# Fitting a nanobody to a YdhG-like protein

This site mixes exposed aromatic rings with charged side chains. A binder has to cover the rings without burying nearby charges that have no partner. The target is a YdhG-like domain-containing protein from Flavobacteriaceae, possibly a single domain of it.

Target sequence: MEHETITNPLYIDVALRRMIKKHLPHLQIRKDDSSGFEAAGTIPTQQGKQKVDGFYFASTVPKPNDCRLYFFPIYTDPSLFENLDPVLRKCLKGKSCFHIKKMDDSLKSSIEAMIDKGISLYKEKGLLTS

Starting nanobody: QVQLVESGGGLVQAGGSLRLSCAASGSIFSIYNMGWYRQAPGKERELVAAIDPLGNTKYADSVKGRFTISRDNAKNTVYLQMNSLKPEDTAVYYCNFWDWGDEPGSDTEDSYWGKGTPVTVSS

Structure prediction before any mutation:
């Protein structure tokens, strides 16, 4: 079976943005340009000590050697992601930033599943509009 | 490219107050940690105060209760309110934005530093 593995950070970035955009209009897009992408929930709320127009969800930032996926749900609710795909977990640097250097179909599916779980979490918390 | 511009430094009498500001030019993600470091002559740069995207703060023991860090994400700006200033607070103060997933003081490509603003507290 022939697999396409994406190794260009810009193409990885395009794929990641597409995964997140599948959840519009439940998310709002705060930034979508060549330097990066950022999405948040759609219900005004408190994020820590700050009033925000939506609870932060995720960002992507293309770098010369990888694409960074910042995923806030794993930071706020790490116990919900204990069974994260081991290949994806190895990409995790620090608490919430995944360094994606290459992405085959398996990793793509794992990221999609993680994002879907984050969306479900935000819906359960009342952070997303319908 | 993001550039950080500090303001608000200067000369002040002991017991006085100063408010430092640091504004980013260009695009900044609201998820960066923001903070203030200082360096006195002959000393290493030290963290003074930091604030994360959730608004959680951290202070050096020497400034707790006297300094307050805050941020305005809409303006991509971090502030440091410095009250009850002492001569030992004399230093060049630098603002720093860094990837919130990194530890404070990490020297990574995903961090930005200002040029510094001098603060002198006379007795």
């Amino acid at each position: 079976m022939e697999h396409e593995t994406i190794t260009n950070p810009l193409y990885i970035d395009v794929a990641l943005r597409r995964m997140i955009k599948k959840h519009l209009p439940h998310l709002q897009i705060r930034k979508d340009d060549s330097s990066g992408f950022e999405a948040a929930g759609t219900i005004p709320t408190q994020q820590g000590k700050q009033k925000v127009d939506g609870f932060y969800f995720a960002s992507t930032v293309p770098k010369p050697n990888d694409c960074r996926l910042y995923f806030f749900p794993i930071y706020t609710d790490p116990s919900l992601f204990e069974n994260l795909d081991p290949v994806l977990r190895k990409c995790l640097k620090g608490k919430s930033c995944f360094h994606i250097k290459k992405m085959d179909d398996s990793l793509k599916s794992s990221i999609e599943a993680m994002i879907d779980k984050g969306i479900s979490l935000y819906k359960e918390k009342g952070l997303l509009t319908s | 490219q993001v550039q950080l511009v500090e303001s608000g430094g200067g000369l002040v009498q002991a017991g006085g107050s100063l408010r430092l500001s640091c504004a980013a030019s260009g695009s900044i993600f609201s998820i960066y940690n923001m903070g203030w470091y200082r360096q006195a002559p002959g000393k290493e740069r030290e963290l003074v105060a930091a604030i994360d995207p959730l608004g959680n703060t951290k202070y050096a023991d020497s400034v707790k209760g006297r300094f307050t860090i805050s941020r305005d994400n809409a303006k991509n700006t971090v502030y440091l309110q410095m009250n009850s200033l002492k001569p030992e607070d004399t230093a060049v103060y630098y603002c720093n934005f860094w990837d919130w997933g990194d530890e404070p003081g990490s020297d990574t490509e995903d961090s930005y530093w200002g040029k510094g603003t001098p603060v002198t507290v006379s007795s």

All structures and effects here are computed predictions, and none has been confirmed by experiment. Numbering is sequential along each chain and follows no antibody scheme. Every replacement is in the binder, and each trial is built on and compared with the current lead, initially the starting nanobody.

## Trial 1: S to F at position 30, W to A at position 100

Binder S30, in CDR1, hydrogen-bonds to target E38, while W100, in CDR3, rests against target Y70, F72, Y75 and S96. Predicted binding is essentially unchanged, so the lead stays. F30 lies against target R30 and Y56, and A100 makes only glancing contact. The new ring may offset the lost one.

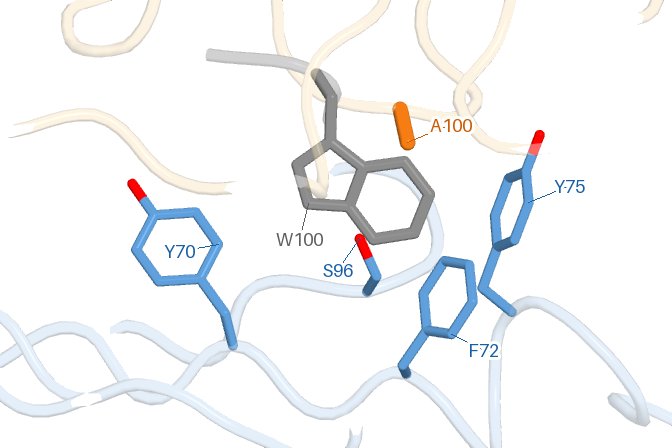
W to A at position 100 beside target Y70, F72, Y75 and S96, with old side chain gray, new orange and target residues blue. Dashes in these pictures mark polar contacts in a single prediction; the discussion ignores those that don't recur across predictions.

## Trial 2: F to L at position 29, W to M at position 100

Binder F29, in CDR1, only grazes target E38, and W100 covers the aromatic cluster. The pair is predicted to bind far better and becomes the current lead. L29 settles against target E38 and M100 against target F72 and Y75, while binder S30 adds a backbone hydrogen bond to E38 and L54 reaches target T76. Slimmer side chains may seat more closely, though neither can be credited alone.

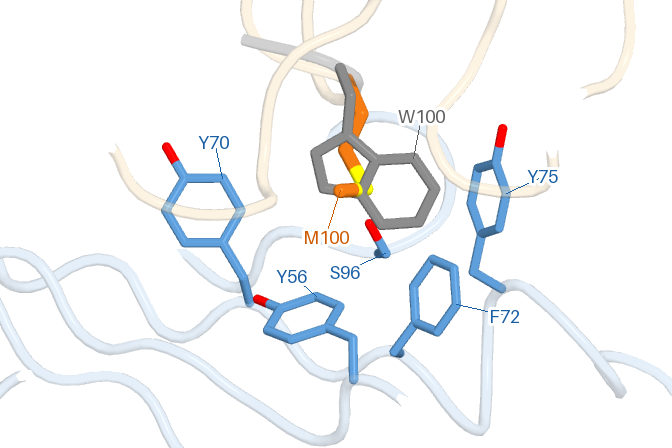
W to M at position 100, with target Y70, F72 and Y75.

## Trial 3: L to V at position 29, P to Y at position 53

Binder L29 contacts target E38; P53, in CDR2, touches target F72 and makes a backbone hydrogen bond to target Q47. This design is expected to be a much weaker binder and is dropped. V29 shifts to target K31 and V61, Y53 keeps only F72, and binder D52 and L54 lose target Y75. Both loops appear displaced.

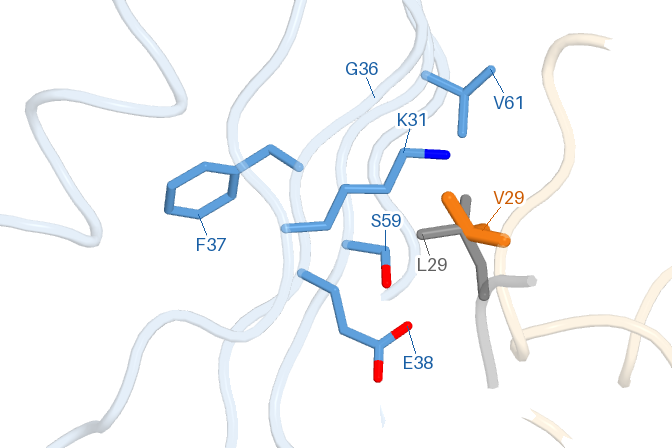
L to V at position 29, with target K31, E38 and V61.

## Trial 4: L to R at position 29

Binder L29 rests on target E38. The replacement is a predicted loss, so L stays. R29 lies against target V61 and forms no salt bridge with E38, suggesting that this spot rewards nonpolar fit over opposite charge.

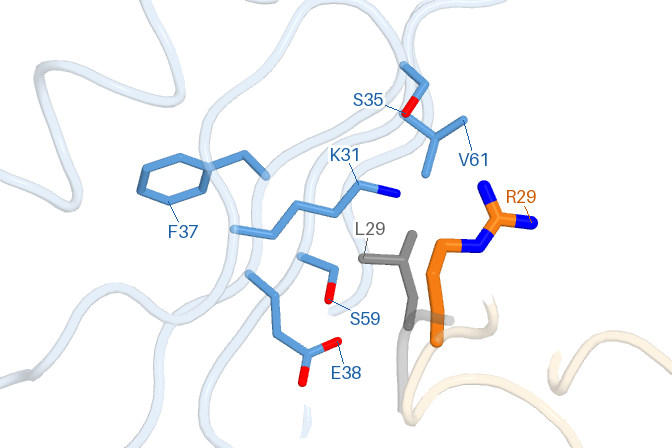
L to R at position 29, with target E38 and V61.

## Trial 5: I to R at position 31, L to I at position 54

Binder I31 touches target Y70, and L54 spans target F72, Y75 and T76. The pair is predicted to bind more weakly and is discarded. R31 contacts target Y56 and Y70. I54 gains a backbone hydrogen bond with target G48 but leaves Y75 and T76, and binder L29 loses target E38. Reduced packing may outweigh the new bond.

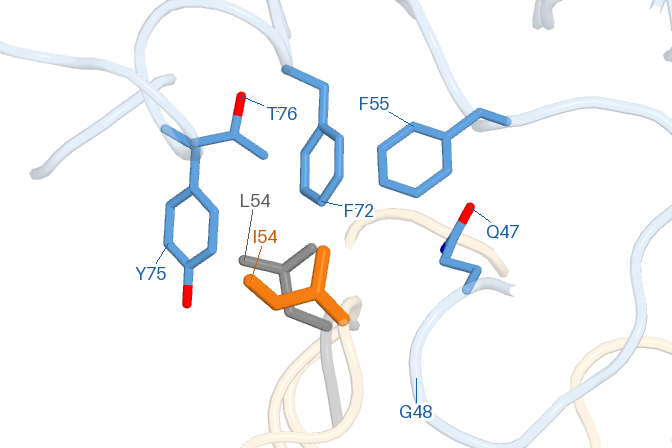
L to I at position 54, with target G48, F72, Y75 and T76.

## Trial 6: S to H at position 30

Binder S30 hydrogen-bonds to target R30 and E38 and touches target Y56. The replacement is expected to hurt, and S remains. H30 keeps E38 and Y56 but loses the bond to R30, perhaps because its ring fits this polar spot less well.

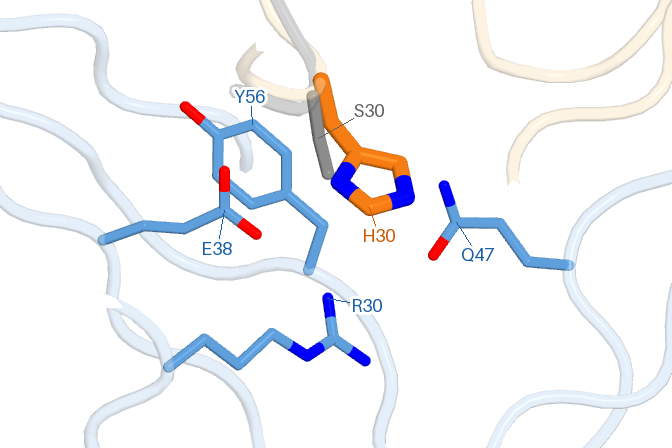
S to H at position 30, with target R30, E38 and Y56.

## Trial 7: M to F at position 100, G to F at position 101

Binder M100 lies on target F72 and Y75, while G101 skims target K93, G94 and C97. The result is a large predicted loss, leaving the lead unchanged. F101 takes over the aromatic cluster and F100 retains only Y75. Binder L29, S30 and D52 all lose contacts, as if the added bulk shifts the nanobody.

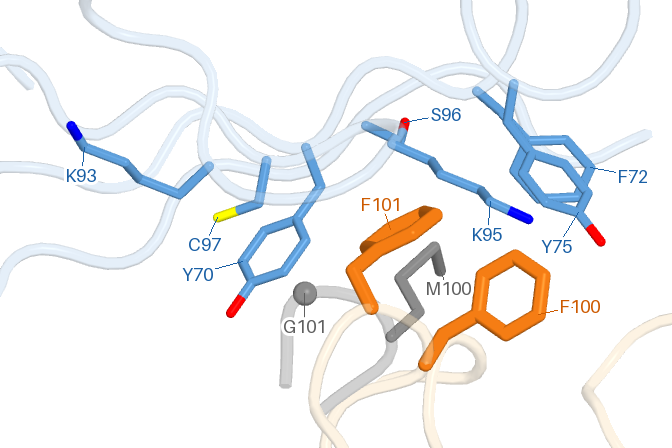
M to F at position 100 and G to F at position 101, with target Y70, F72 and Y75.

## Trial 8: P to L at position 53, D to G at position 102

Binder P53 contacts target Q47 and F72; D102 has no lasting partner. This pair is predicted to bind more tightly and becomes the current lead. L53 keeps F72, G102 stays unengaged, and binder M100 gains a backbone hydrogen bond with target K95. Either replacement could ease its loop into a better position.

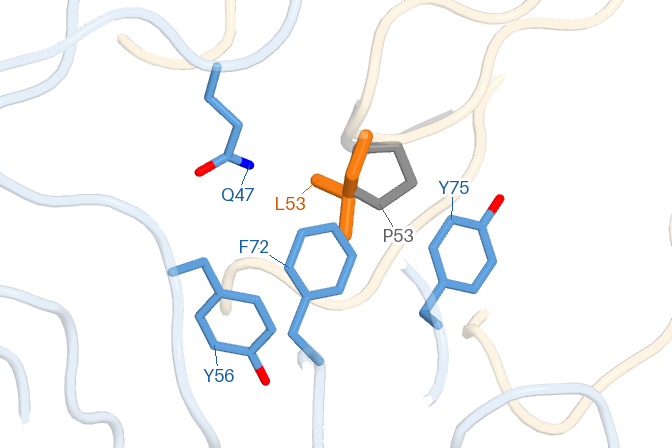
P to L at position 53, with target Q47 and F72.

## Trial 9: S to G at position 30, E to P at position 109

Binder S30 engages target E38 and Y56, and E109, in CDR3, forms a salt bridge with target R68. Predicted binding barely moves, and the lead is retained. G30 keeps only the backbone bond to E38, and P109 has no stable contact. The lost side-chain interactions seem dispensable here.

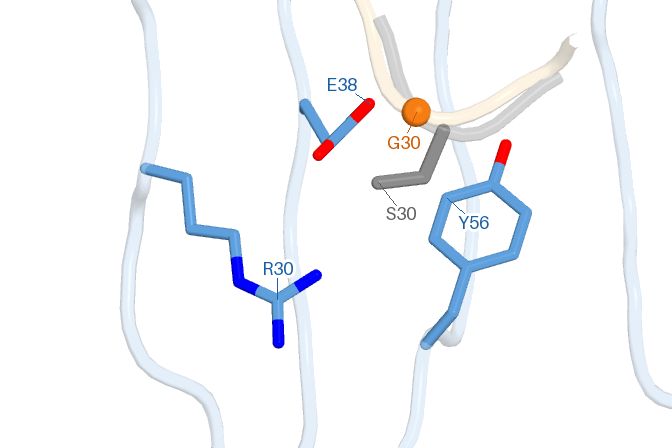
S to G at position 30, with target R30, E38 and Y56.

## Trial 10: L to S at position 54, G to P at position 55

Binder L54 covers target F72, Y75 and T76, while G55 brushes target G48. The pair is predicted to bind much worse and is set aside. P55 presses against G48, but S54 scarcely reaches the target. Lost nonpolar coverage is a plausible cause, as is proline's restriction of the backbone.

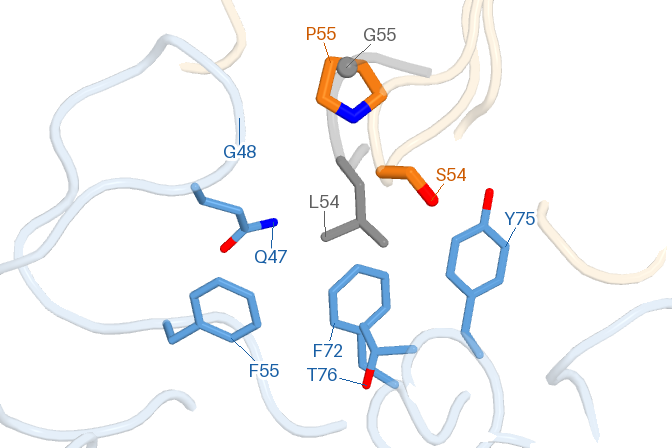
L to S at position 54 and G to P at position 55, with target G48, F72 and Y75.

## Trial 11: S to I at position 30, G to F at position 101

Binder S30 bonds to target E38 and touches target Y56; G101 sits lightly near target Y70, K93, G94 and C97. These replacements are expected to hurt considerably, and neither is kept. I30 retains the backbone bond to E38. F101 lands on target Y75, K95 and S96 while binder D52 and L54 lose Y75, suggesting that it crowds out CDR2.

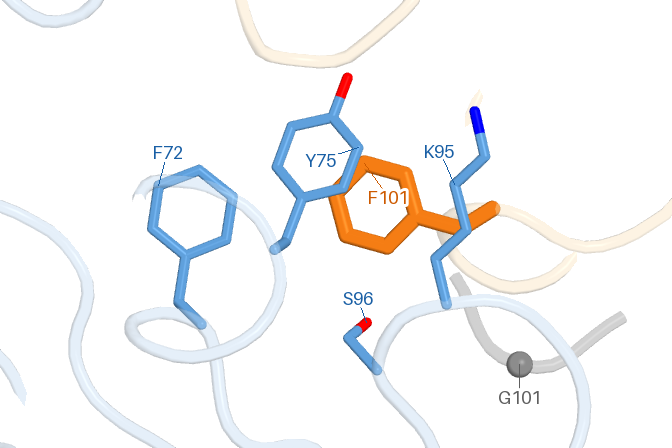
G to F at position 101 near target Y75, K95 and S96, with the old binder overlaid on the new pose.

## Trial 12: D to L at position 99

Binder D99, in CDR3, both touches and hydrogen-bonds to target Y70. The variant is predicted to bind far more weakly, so D stays. L99 preserves the packing but cannot accept the hydrogen bond, which probably helps align the interface. Binder S30, D52 and N73 lose contacts too.

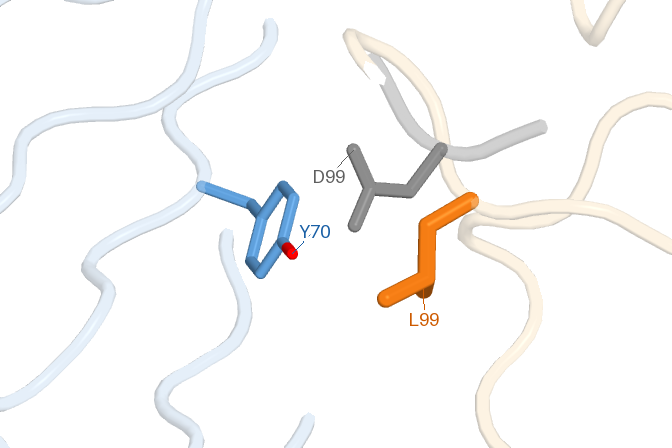
D to L at position 99, with target Y70.

## Trial 13: D to Y at position 99

Binder D99 again starts out bonded to target Y70. A large predicted loss follows, and the lead stands. Y99 contacts target Y70 and C97 without restoring the bond, and CDR2 loses packing on target Y75. Both replacements of D99 suggest that its short, acidic side chain matters more than added surface.

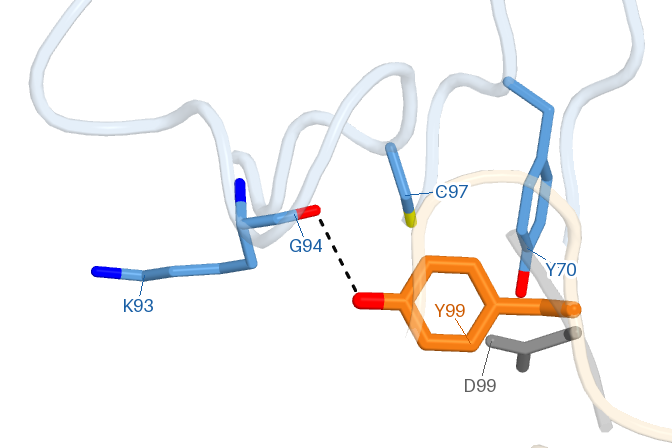
D to Y at position 99, with target Y70 and C97.

## Trial 14: N to E at position 33

Binder N33, in CDR1, only just reaches target Y75. The variant is expected to be a stronger binder and becomes the current lead. E33 touches and hydrogen-bonds to Y75 and forms a salt bridge with target K95, so extra length and negative charge likely both help. Binder D52 releases Y75, while L53 gains it and a backbone bond to target Q47.

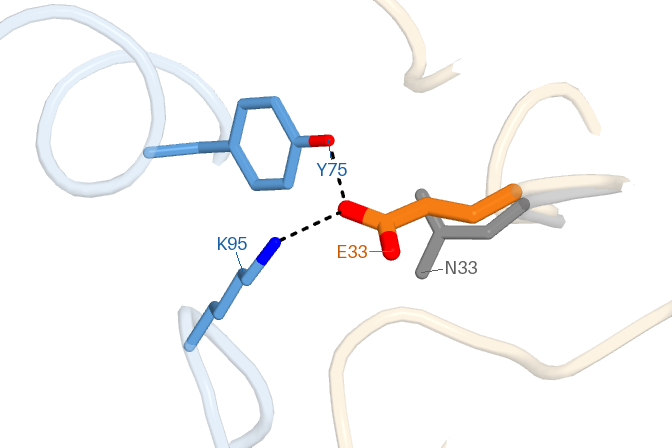
N to E at position 33, with target Y75 and K95.

## Trial 15: L to F at position 29, L to Q at position 54

Binder L29 sits against target K31 and E38, and L54 against target F72, Y75 and T76. Together the replacements are predicted to bind worse and are dropped. F29 trades E38 for target G36 and V61, and Q54 loses F72. Either departure from leucine's fit could be responsible.

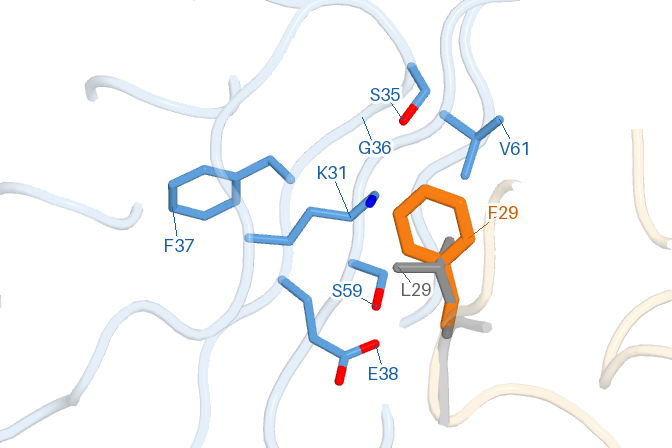
L to F at position 29, with target K31, G36, E38 and V61.

## Trial 16: L to T at position 29, D to G at position 110

Binder L29 contacts target K31 and E38, while D110, in CDR3, forms a salt bridge with target R68. The design is expected to be a far weaker binder and is not adopted. T29 merely grazes target V61, G110 loses the bridge, and binder S30 and E33 shed hydrogen bonds. Weakened anchoring in either loop could explain this.

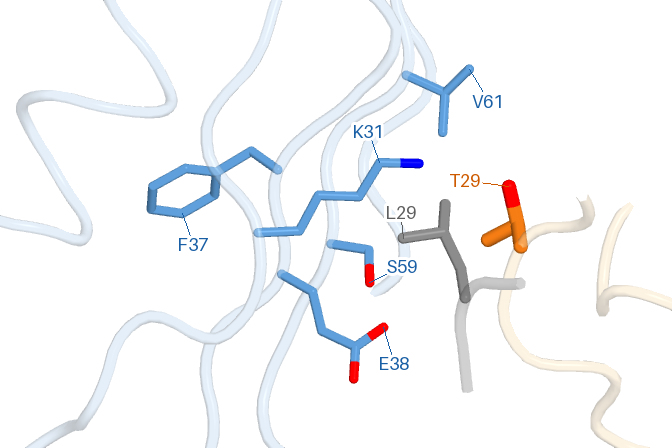
L to T at position 29, with target K31, E38 and V61.

## Trial 17: S to F at position 30, L to F at position 53

Binder S30 engages target R30, E38 and Y56; L53 touches target F72 and Y75, with backbone bonds to Y75 and target Q47. The predicted loss is large, so the lead holds. F53 keeps its packing but loses the Q47 bond. F30 moves to target S59, V61 and Y70, and binder L29 comes away, suggesting that CDR1 is dislodged.

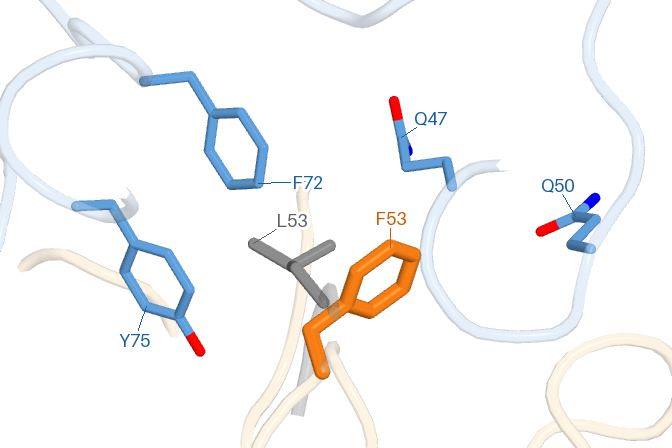
L to F at position 53, with target Q47, F72 and Y75.

## The best design

The lead from trial 14 is the overall best, predicted to bind far better than the start and with a confidently modelled interface. It carries L29, E33, L53, M100 and G102.

Final nanobody: QVQLVESGGGLVQAGGSLRLSCAASGSILSIYEMGWYRQAPGKERELVAAIDLLGNTKYADSVKGRFTISRDNAKNTVYLQMNSLKPEDTAVYYCNFWDMGGEPGSDTEDSYWGKGTPVTVSS

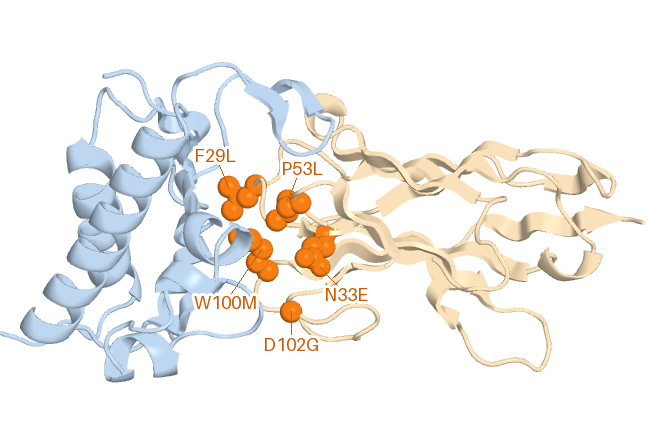
The final complex, with target pale blue, binder pale orange and side chains that differ from the start as orange spheres.

## What this target wants

The predictions favor medium-sized nonpolar side chains on the aromatic cluster. Binder L53, L54 and M100 cover target F72 and Y75, and binder I31 lies on target Y56 and Y70. Binder L29 fits against target K31 and E38, and every design that replaces it is predicted to bind worse, though mostly alongside another change.

The clearest evidence favors acidic side chains at the cluster's edge: binder D99 for target Y70, and binder E33 for target Y75 and K95. Binder S30 suits target E38, although G is tolerated in one pairing. Binder E109 and D110 both meet target R68, with D110 looking the safer one to preserve. Framework residues R71 and N73 of the binder add backbone bonds to target Q50.

The predictions argue against L or Y at position 99, R at 29 and H at 30. On paired evidence only, they also disfavor F at 101, aromatics at 53, and replacing L54. Added bulk here often costs contacts elsewhere, so a new contact is worth judging by what it displaces.